# Nanobody recognition of a Bacteroidales GNAT-family acetyltransferase

The site on this acetyltransferase poses a mixed chemical problem. A strand offers backbone hydrogen bonds, while the neighboring helix presents both leucines that favor burial and charged residues that need polar partners. A nanobody has to satisfy them all in one pose.

Target sequence: MDIFIRNDFRMSVENHYCAAYVVTYQDEVVAVFALSFDSLDLDSDDKEELEAGISSTGTPDVDWNYKDTFYSKPRYPALDIAYLAVQEKWRGQGVGHLLVDTIAEQARSQTFAGCQFLTVEALATSEYSAVGFYQRCGFTANEVRKPYKDTLRMFRTLYANEEEYVDE

Starting nanobody: QVQLVESGGGLVQPGGSLRLSCAASGSISDFDLIGWYRQAPGEQRESVASMISTGLTLYADSVKGRFTISRDNAKNTVALQMNSLKPEDTAVYYCHASRRGRLFDRVYWGQGTQVTVSS

Here is the predicted structure of the unmutated complex.
Amino acid sequence: MDIFIRNDFRMSVENHYCAAYVVTYQDEVVAVFALSFDSLDLDSDDKEELEAGISSTGTPDVDWNYKDTFYSKPRYPALDIAYLAVQEKWRGQGVGHLLVDTIAEQARSQTFAGCQFLTVEALATSEYSAVGFYQRCGFTANEVRKPYKDTLRMFRTLYANEEEYVDE
Amino acid sequence: QVQLVESGGGLVQPGGSLRLSCAASGSISDFDLIGWYRQAPGEQRESVASMISTGLTLYADSVKGRFTISRDNAKNTVALQMNSLKPEDTAVYYCHASRRGRLFDRVYWGQGTQVTVSS
Repeated sequence: MDIFIRNDFRMSVENHYCAAYVVTYQDEVVAVFALSFDSLDLDSDDKEELEAGISSTGTPDVDWNYKDTFYSKPRYPALDIAYLAVQEKWRGQGVGHLLVDTIAEQARSQTFAGCQFLTVEALATSEYSAVGFYQRCGFTANEVRKPYKDTLRMFRTLYANEEEYVDE
Repeated sequence: QVQLVESGGGLVQPGGSLRLSCAASGSISDFDLIGWYRQAPGEQRESVASMISTGLTLYADSVKGRFTISRDNAKNTVALQMNSLKPEDTAVYYCHASRRGRLFDRVYWGQGTQVTVSS
């Protein structure tokens, strides 16, 4: 199954808020998403959790020569998924997951600007929640969920190890 | 240790075809995302085609109808069939793979193969 992404130049230029994208299959719209620049605050607990994950995996993506610099920063550059919507008839086929992983890899590989995290305000109401979807995409909550707020701020690290696979 | 090695690049006339191949030293079925990127001089590296383990494929709109990604799990290769080549397809093409870890991704890149479409 072949799907295609294109930039929606008209919307992106007119709004200046985001870069908007349309995903198609045989000229039918499958999904839409938008990206914008963001800044992520990590408290000491979030930084400690990242370090604990590093220690437990034994394969960190944080360069340990960079570790002291990383912990000293007040804010981290990020790319926000301003929205991501898959048409109902296309849901449950892995489209959302493919798009998020593709966004992560493109953000990691681009050299236009520094980017260390993905962020999202995941819809989180009593009637509908995207939190589980983003958790399966590797996102973690950046705040305690509050009943009066319709979204939950979440983040996913773009740090990755470029290492050889040794477990054959 | 996983290594990705591209082959099949070269010089071709506009309208011609090339087939790129990427050989992996580890199992390609272990990757969550595998595919091809390209970078032209003075430009950012861009995704050309990618595939997840379920066989769902994603293409850049600029290659729609001209490029086809495929994989062969038995030969442990991923291929990019490039038809109807244009001068703007001239770039270094990179094989790319990633696997989601518990907290951090693991990312692998080939060294790249040059594709030149002469006008």

Nothing here has been measured, and all structures and binding effects are a model's predictions. Residues are numbered sequentially along each chain, without an antibody numbering scheme. Each variant is built on and compared with the template, the best design up to that point.

## 1. R99N

Binder Arg99, in CDR3, packs against target Tyr165. Checked in silico, R99N looks like a major downgrade, with no reliable pose for the complex. Asparagine may be too short to lie against the tyrosine ring as arginine does, though that contact alone hardly explains so large an effect. The template keeps Arg99.

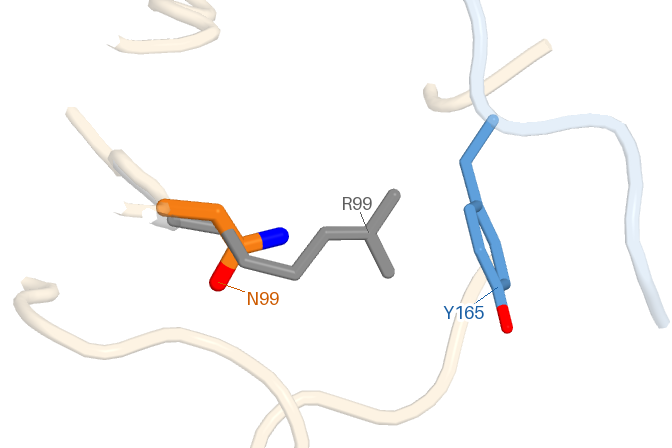
R99N overlaid on the template's pose near target Tyr165, with the old side chain gray, the new one orange and target residues blue. The close-ups each come from a single predicted structure, whose polar contacts are dashed; the discussion ignores those that don't recur across predictions.

## 2. G26D, Y59K, S98Y

Binder Gly26, in CDR1, has no lasting contact. Tyr59, in CDR2, packs on target Asp2 and Phe4 and pairs its backbone with target Ile3 and Ile5. Binder Ser98, in CDR3, hydrogen-bonds to target Glu105.

Per the model, these mutations probably impair recognition severely, and the placement becomes uncertain. Lysine may cover the target's phenylalanine poorly, tyrosine may crowd the glutamate, or losing glycine may strain CDR1. The causes cannot be separated, and the set is dropped.

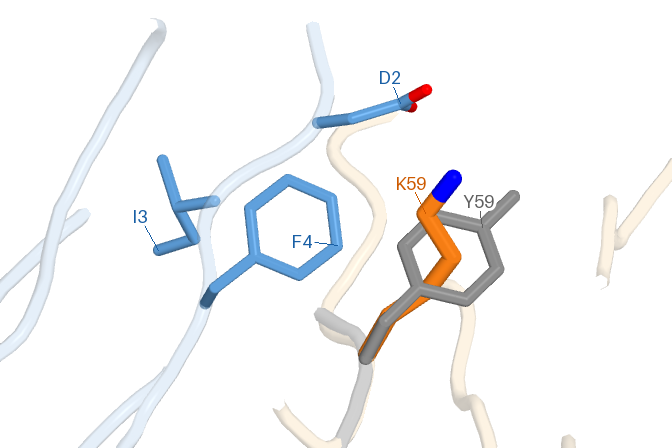
Y59K overlaid on the template's pose beside target Asp2, Ile3 and Phe4.

## 3. R102S

Binder Arg102 sits in CDR3 without a steady partner on the target. With R102S, predicted affinity rises. Serine has no steady partner either, and binder Val2 loses its packing on target Tyr165, so the contacts do not explain the gain. Removing a long, charged side chain may help this arginine-rich loop settle. The variant becomes the template.

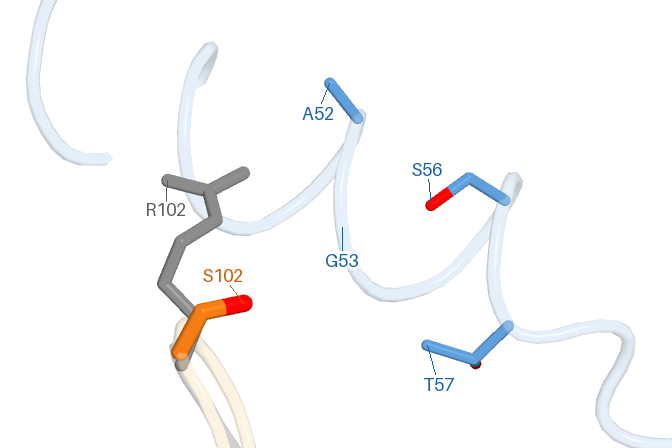
R102S near target Ala52, Gly53, Ser56 and Thr57.

## 4. L58I, H96P, F104Y

Binder Leu58, in CDR2, packs between the target's strand (Ile3, Phe4, Ile5) and helix (Leu98, Leu99, Thr102). In CDR3, His96 packs on and hydrogen-bonds to target Glu105, while Phe104 lies against target Gly53, Ile54, Thr57, Thr157 and Tyr159.

Under these mutations, computed affinity goes down sharply, and no dependable pose emerges. Each is a plausible cause: isoleucine branches closer to the backbone, proline cannot donate a hydrogen bond, and tyrosine adds a hydroxyl that needs room and a partner. None is kept.

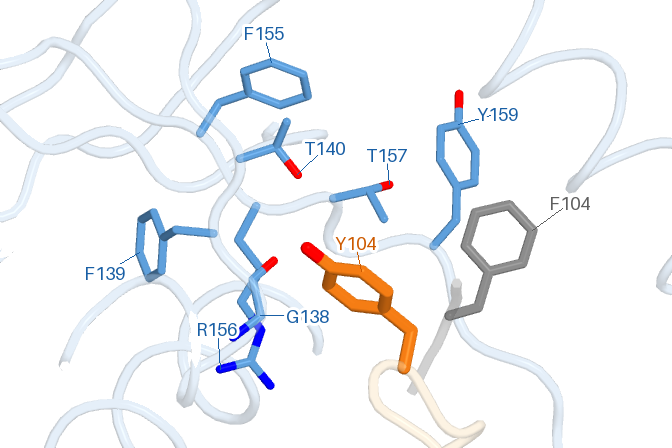
F104Y overlaid on the template's pose among target residues including Phe155, Arg156, Thr157 and Tyr159.

## 5. T57A

Binder Thr57, in CDR2, pairs its backbone with target Met1 and Ile3. Its side chain hydrogen-bonds to target Asp2 and the Met1 backbone. Once T57A is in the sequence, affinity is expected to be higher.

Alanine keeps the backbone pairing and gives up the side-chain bonds, which suggests that the backbone is what matters here. Polar bonds near a chain end may gain little over bonds to water. A like-charge approach between binder Arg100 and target Arg156 also disappears, which may contribute. T57A joins the template.

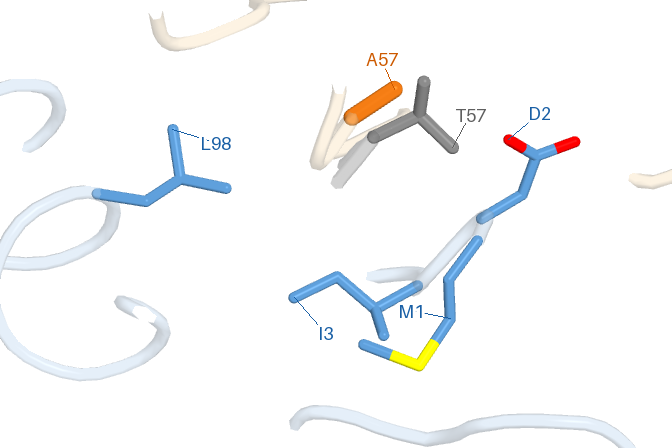
T57A with target Met1, Asp2, Ile3 and Leu98.

## 6. T54D

Binder Thr54, in CDR2, only grazes target Gln93. Introducing T54D greatly decreases predicted affinity and leaves the binding mode unresolved. So light a contact does not account for this. Threonine may instead support the CDR2 turn that leads into the paired strand, and it stays.

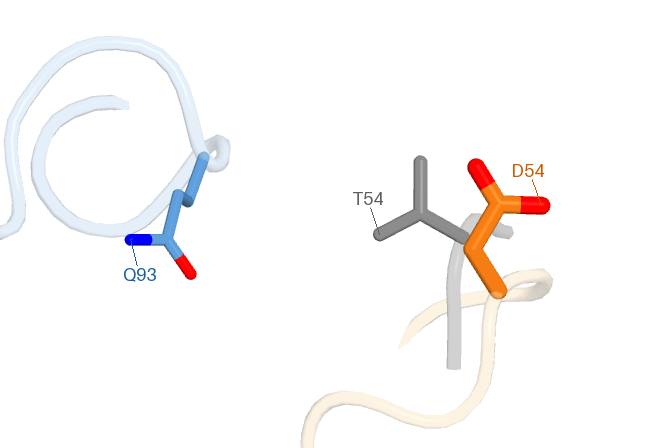
T54D beside target Gln93.

## 7. G55L

Binder Gly55, next along CDR2, brushes target Met1. In silico, G55L looks like a steep downgrade, and the model cannot place the nanobody with confidence. Glycine can adopt backbone angles that are costly for leucine, so a distorted turn is a likelier explanation than a lost contact. Gly55 is retained.

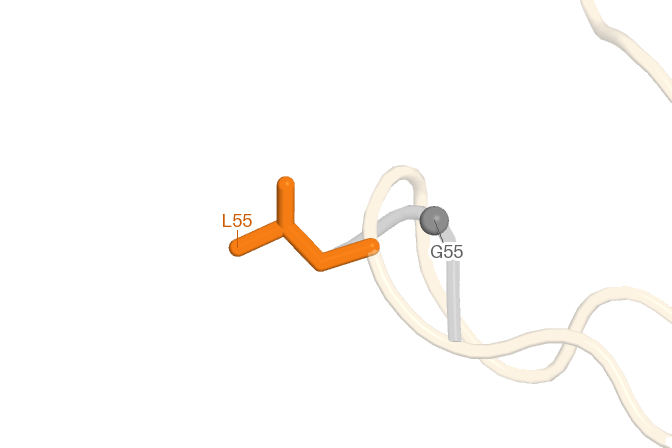
G55L overlaid on the template's pose, with no target residue close enough to be drawn.

## 8. L58T

Binder Leu58 fills the largely hydrophobic groove lined by target Ile3, Phe4, Ile5, Leu98, Leu99 and Thr102. According to the model, L58T probably does serious harm to recognition, and no convincing pose remains.

Threonine likely underfills the groove and brings a hydroxyl into nonpolar surroundings. Like the isoleucine in variant 4, it also branches near the backbone, but here the effect belongs to position 58 alone. The template keeps leucine.

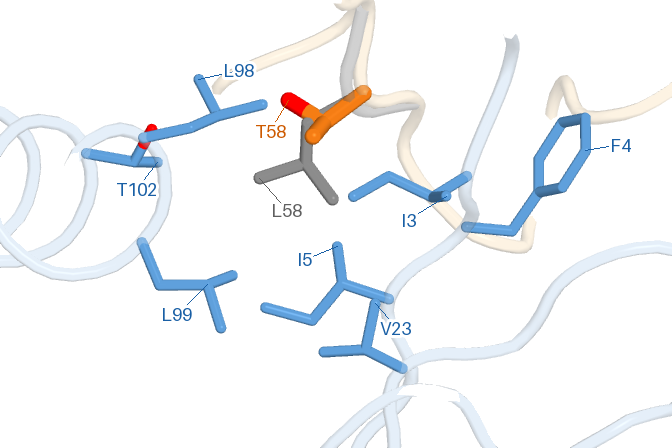
L58T overlaid on the template's pose among target Ile3, Phe4, Ile5, Val23, Leu98, Leu99 and Thr102.

## 9. L33V, S50N, H96Y

All of these binder positions face the target's helix. Leu33, in CDR1, packs on target Asp101; Ser50, in CDR2, lightly meets target Leu98 and Thr102; and His96 packs on and hydrogen-bonds to target Glu105.

With this combination, modelled affinity falls a long way, and the pose is no longer trustworthy. Valine may fail to reach the helix, or the larger residues may not fit in this context. This variant alone cannot assign the cause, and the template is unchanged.

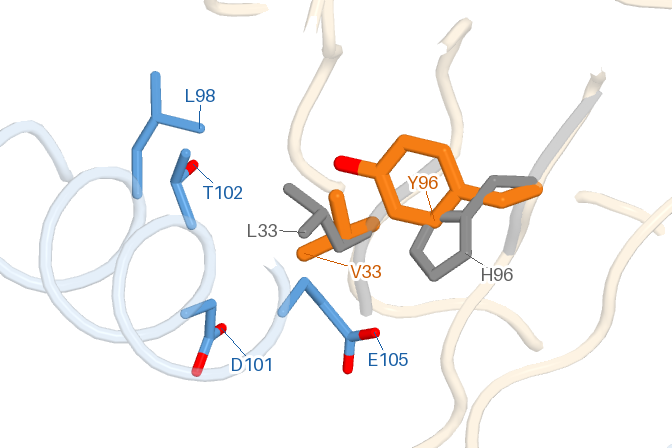
L33V and H96Y overlaid on the template's pose, facing target Leu98, Asp101, Thr102 and Glu105.

## 10. D32K, L33I, L56Y

In the binder's CDR1, Asp32 skims target Asp101 and Leu33 packs against it. Leu56, in CDR2, rests on target Met1, Gly94, Val95 and Leu98. Under this set, predicted affinity drops steeply, with no settled pose.

Lysine near an aspartate looks attractive on charge alone, but any benefit is outweighed. Tyrosine may be too bulky for the patch at the start of the helix, and this is again a variant that replaces Leu33 with a β-branched residue. Neither suspect is isolated, and the set is discarded.

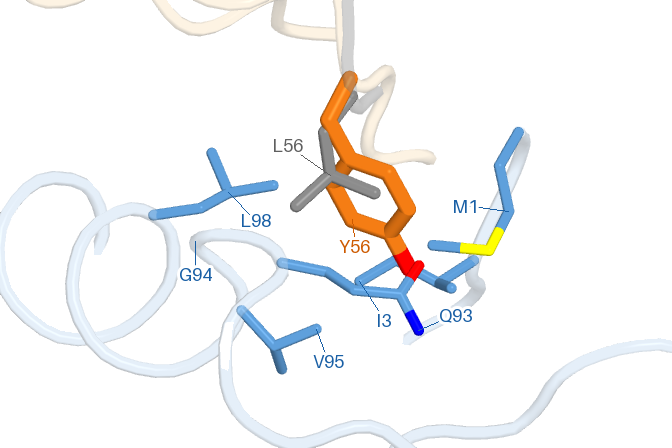
L56Y overlaid on the template's pose near target Met1, Ile3, Gln93, Gly94, Val95 and Leu98.

## 11. Y59G, H96S, R100N

Binder Tyr59 pairs with the target's strand and covers its Asp2 and Phe4, and binder His96 engages target Glu105. Arg100, in CDR3, forms a salt bridge with target Asp101. Once these mutations are in place, affinity is expected to be much lower, and the model finds no firm placement.

Every replacement is smaller. Glycine would remove packing and loosen the strand, serine may not reach the glutamate, and asparagine cannot form a salt bridge. Their individual costs are unknown, and none is carried forward.

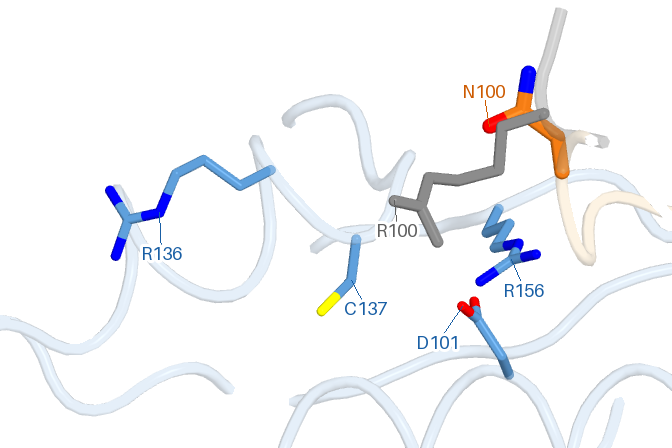
R100N overlaid on the template's pose near target Asp101, Arg136, Cys137 and Arg156.

## 12. T54I

Binder Thr54 has only its glancing contact with target Gln93. Introducing T54I markedly decreases computed affinity, leaving the pose in doubt. Isoleucine preserves threonine's branching and aspartate offers polarity, yet neither substitutes for it. The turn may need a small, hydroxyl-bearing residue, although the interface contacts cannot confirm this. Thr54 remains.

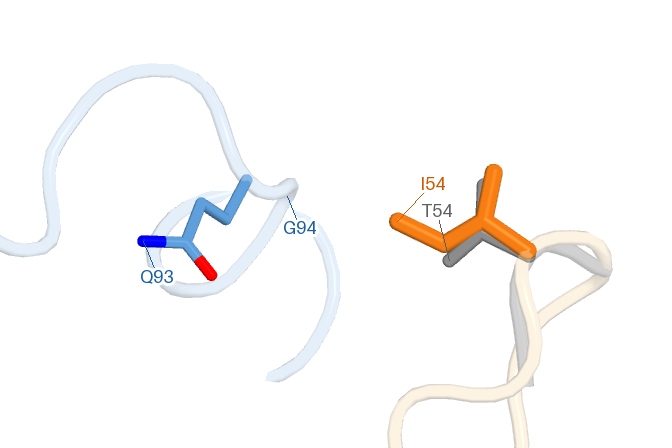
T54I overlaid on the template's pose beside target Gln93 and Gly94.

## 13. V107Q

Binder Val107, in CDR3, packs on target Arg108 and Ala160, and its backbone hydrogen-bonds to that of target Asn161. Checked computationally, V107Q looks like a large step down, without a credible pose. Valine is compact and favors an extended backbone, so the longer, polar glutamine may disturb both packing and pairing. It is not adopted.

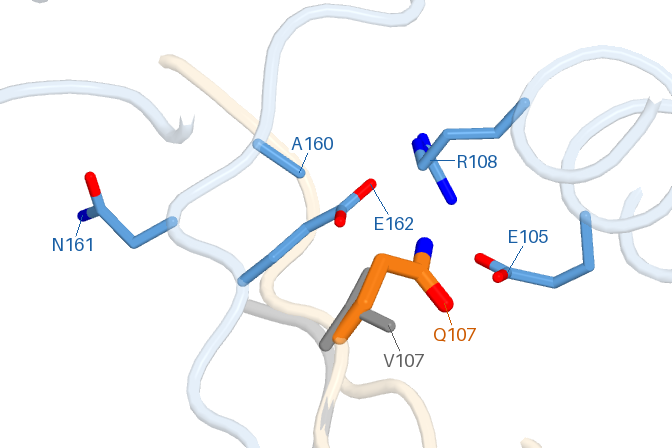
V107Q overlaid on the template's pose near target Glu105, Arg108, Ala160, Asn161 and Glu162.

## 14. V107H

Here histidine replaces the same binder valine, which sits against target Arg108 and Ala160 and pairs with Asn161. Per the model, V107H probably weakens recognition greatly, and the placement is again unreliable. A ring fares no better than a flexible amide, suggesting that this spot suits a small, nonpolar side chain. Val107 stays.

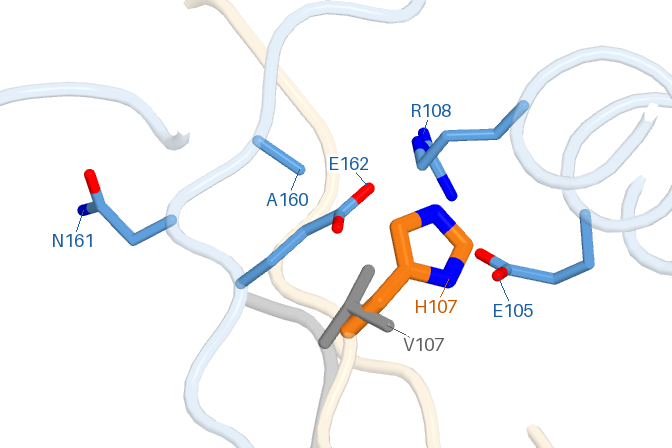
V107H overlaid on the template's pose near target Glu105, Arg108, Ala160, Asn161 and Glu162.

## 15. S50N, Y59L, H96Y

Binder Ser50 is in marginal contact with target Leu98 and Thr102. Binder Tyr59 packs on target Asp2 and Phe4 while pairing with Ile3 and Ile5, and binder His96 packs on and hydrogen-bonds to target Glu105. With these mutations, predicted affinity rises, and the variant becomes the template.

Asn50 now hydrogen-bonds to target Thr102, plausibly through its longer reach. Leu59 preserves the packing and backbone pairing, so an aromatic ring appears unnecessary there. Tyr96 keeps both kinds of contact with Glu105. In the binder's framework, Gln44 gains packing on target Thr111 and Trp109 on target Glu105, while binder Val107 loses its packing on target Arg108.

No single mutation can take the credit. Variant 9 carries S50N and H96Y on the same template, so the contrasting predictions reflect a cost of L33V, a benefit of Y59L, or both.

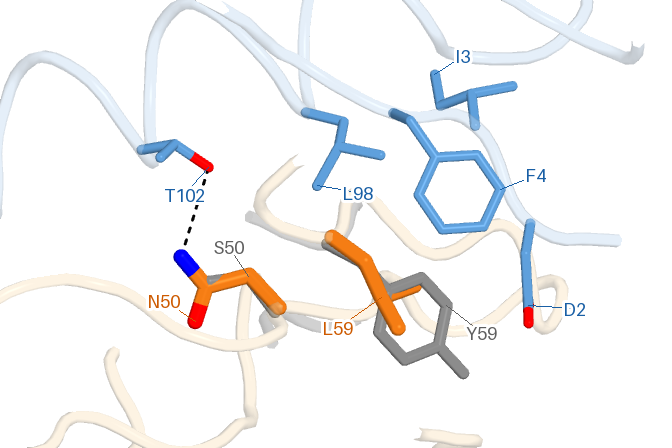
Y59L and S50N with target Asp2, Ile3, Phe4, Leu98 and Thr102.

## The resulting design

Variant 15 is the best design overall, carrying S50N, T57A, Y59L, H96Y and R102S. It is predicted to bind far better than the starting nanobody, with a confidently modelled interface.

Final sequence: QVQLVESGGGLVQPGGSLRLSCAASGSISDFDLIGWYRQAPGEQRESVANMISTGLALLADSVKGRFTISRDNAKNTVALQMNSLKPEDTAVYYCYASRRGSLFDRVYWGQGTQVTVSS

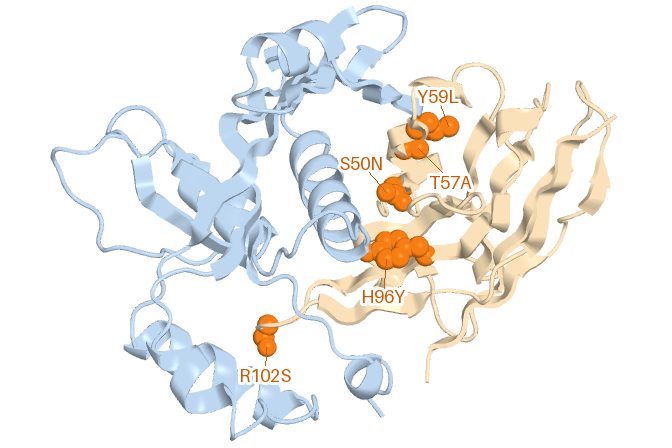
The final complex, with the target pale blue, the binder pale orange and side chains that differ from the start as orange spheres.

## What this target wants

The predictions favor a CDR2 whose backbone pairs with target Met1, Ile3 and Ile5. Alanine suffices at binder position 57, and leucine can cover target Phe4 from position 59. Binder Leu58 fills the groove between strand and helix, with Ile52 and Leu56 adding hydrophobic cover around target Leu98.

Along the helix, the favored design matches the target's polar groups: binder Asn50 meets Thr102, Tyr96 meets Glu105, Arg100 pairs with Asp101, and Asp105 pairs with Arg108 and nearby Arg156. It also keeps binder Leu33 against target Asp101, the Phe104 ring against target Ile54 and Tyr159, and the compact Val107 against target Ala160. Most of these preferences rest on contacts or combined mutations, and only those tested singly can be tied to one position.

The predictions argue against threonine at binder position 58, larger polar residues at 107 and asparagine at 99, and more tentatively against β-branched residues at 33. They also favor leaving binder Thr54 and Gly55 alone. Light contact with the target does not make a position free to change, even though trimming the unpartnered binder Arg102 to serine is predicted to help.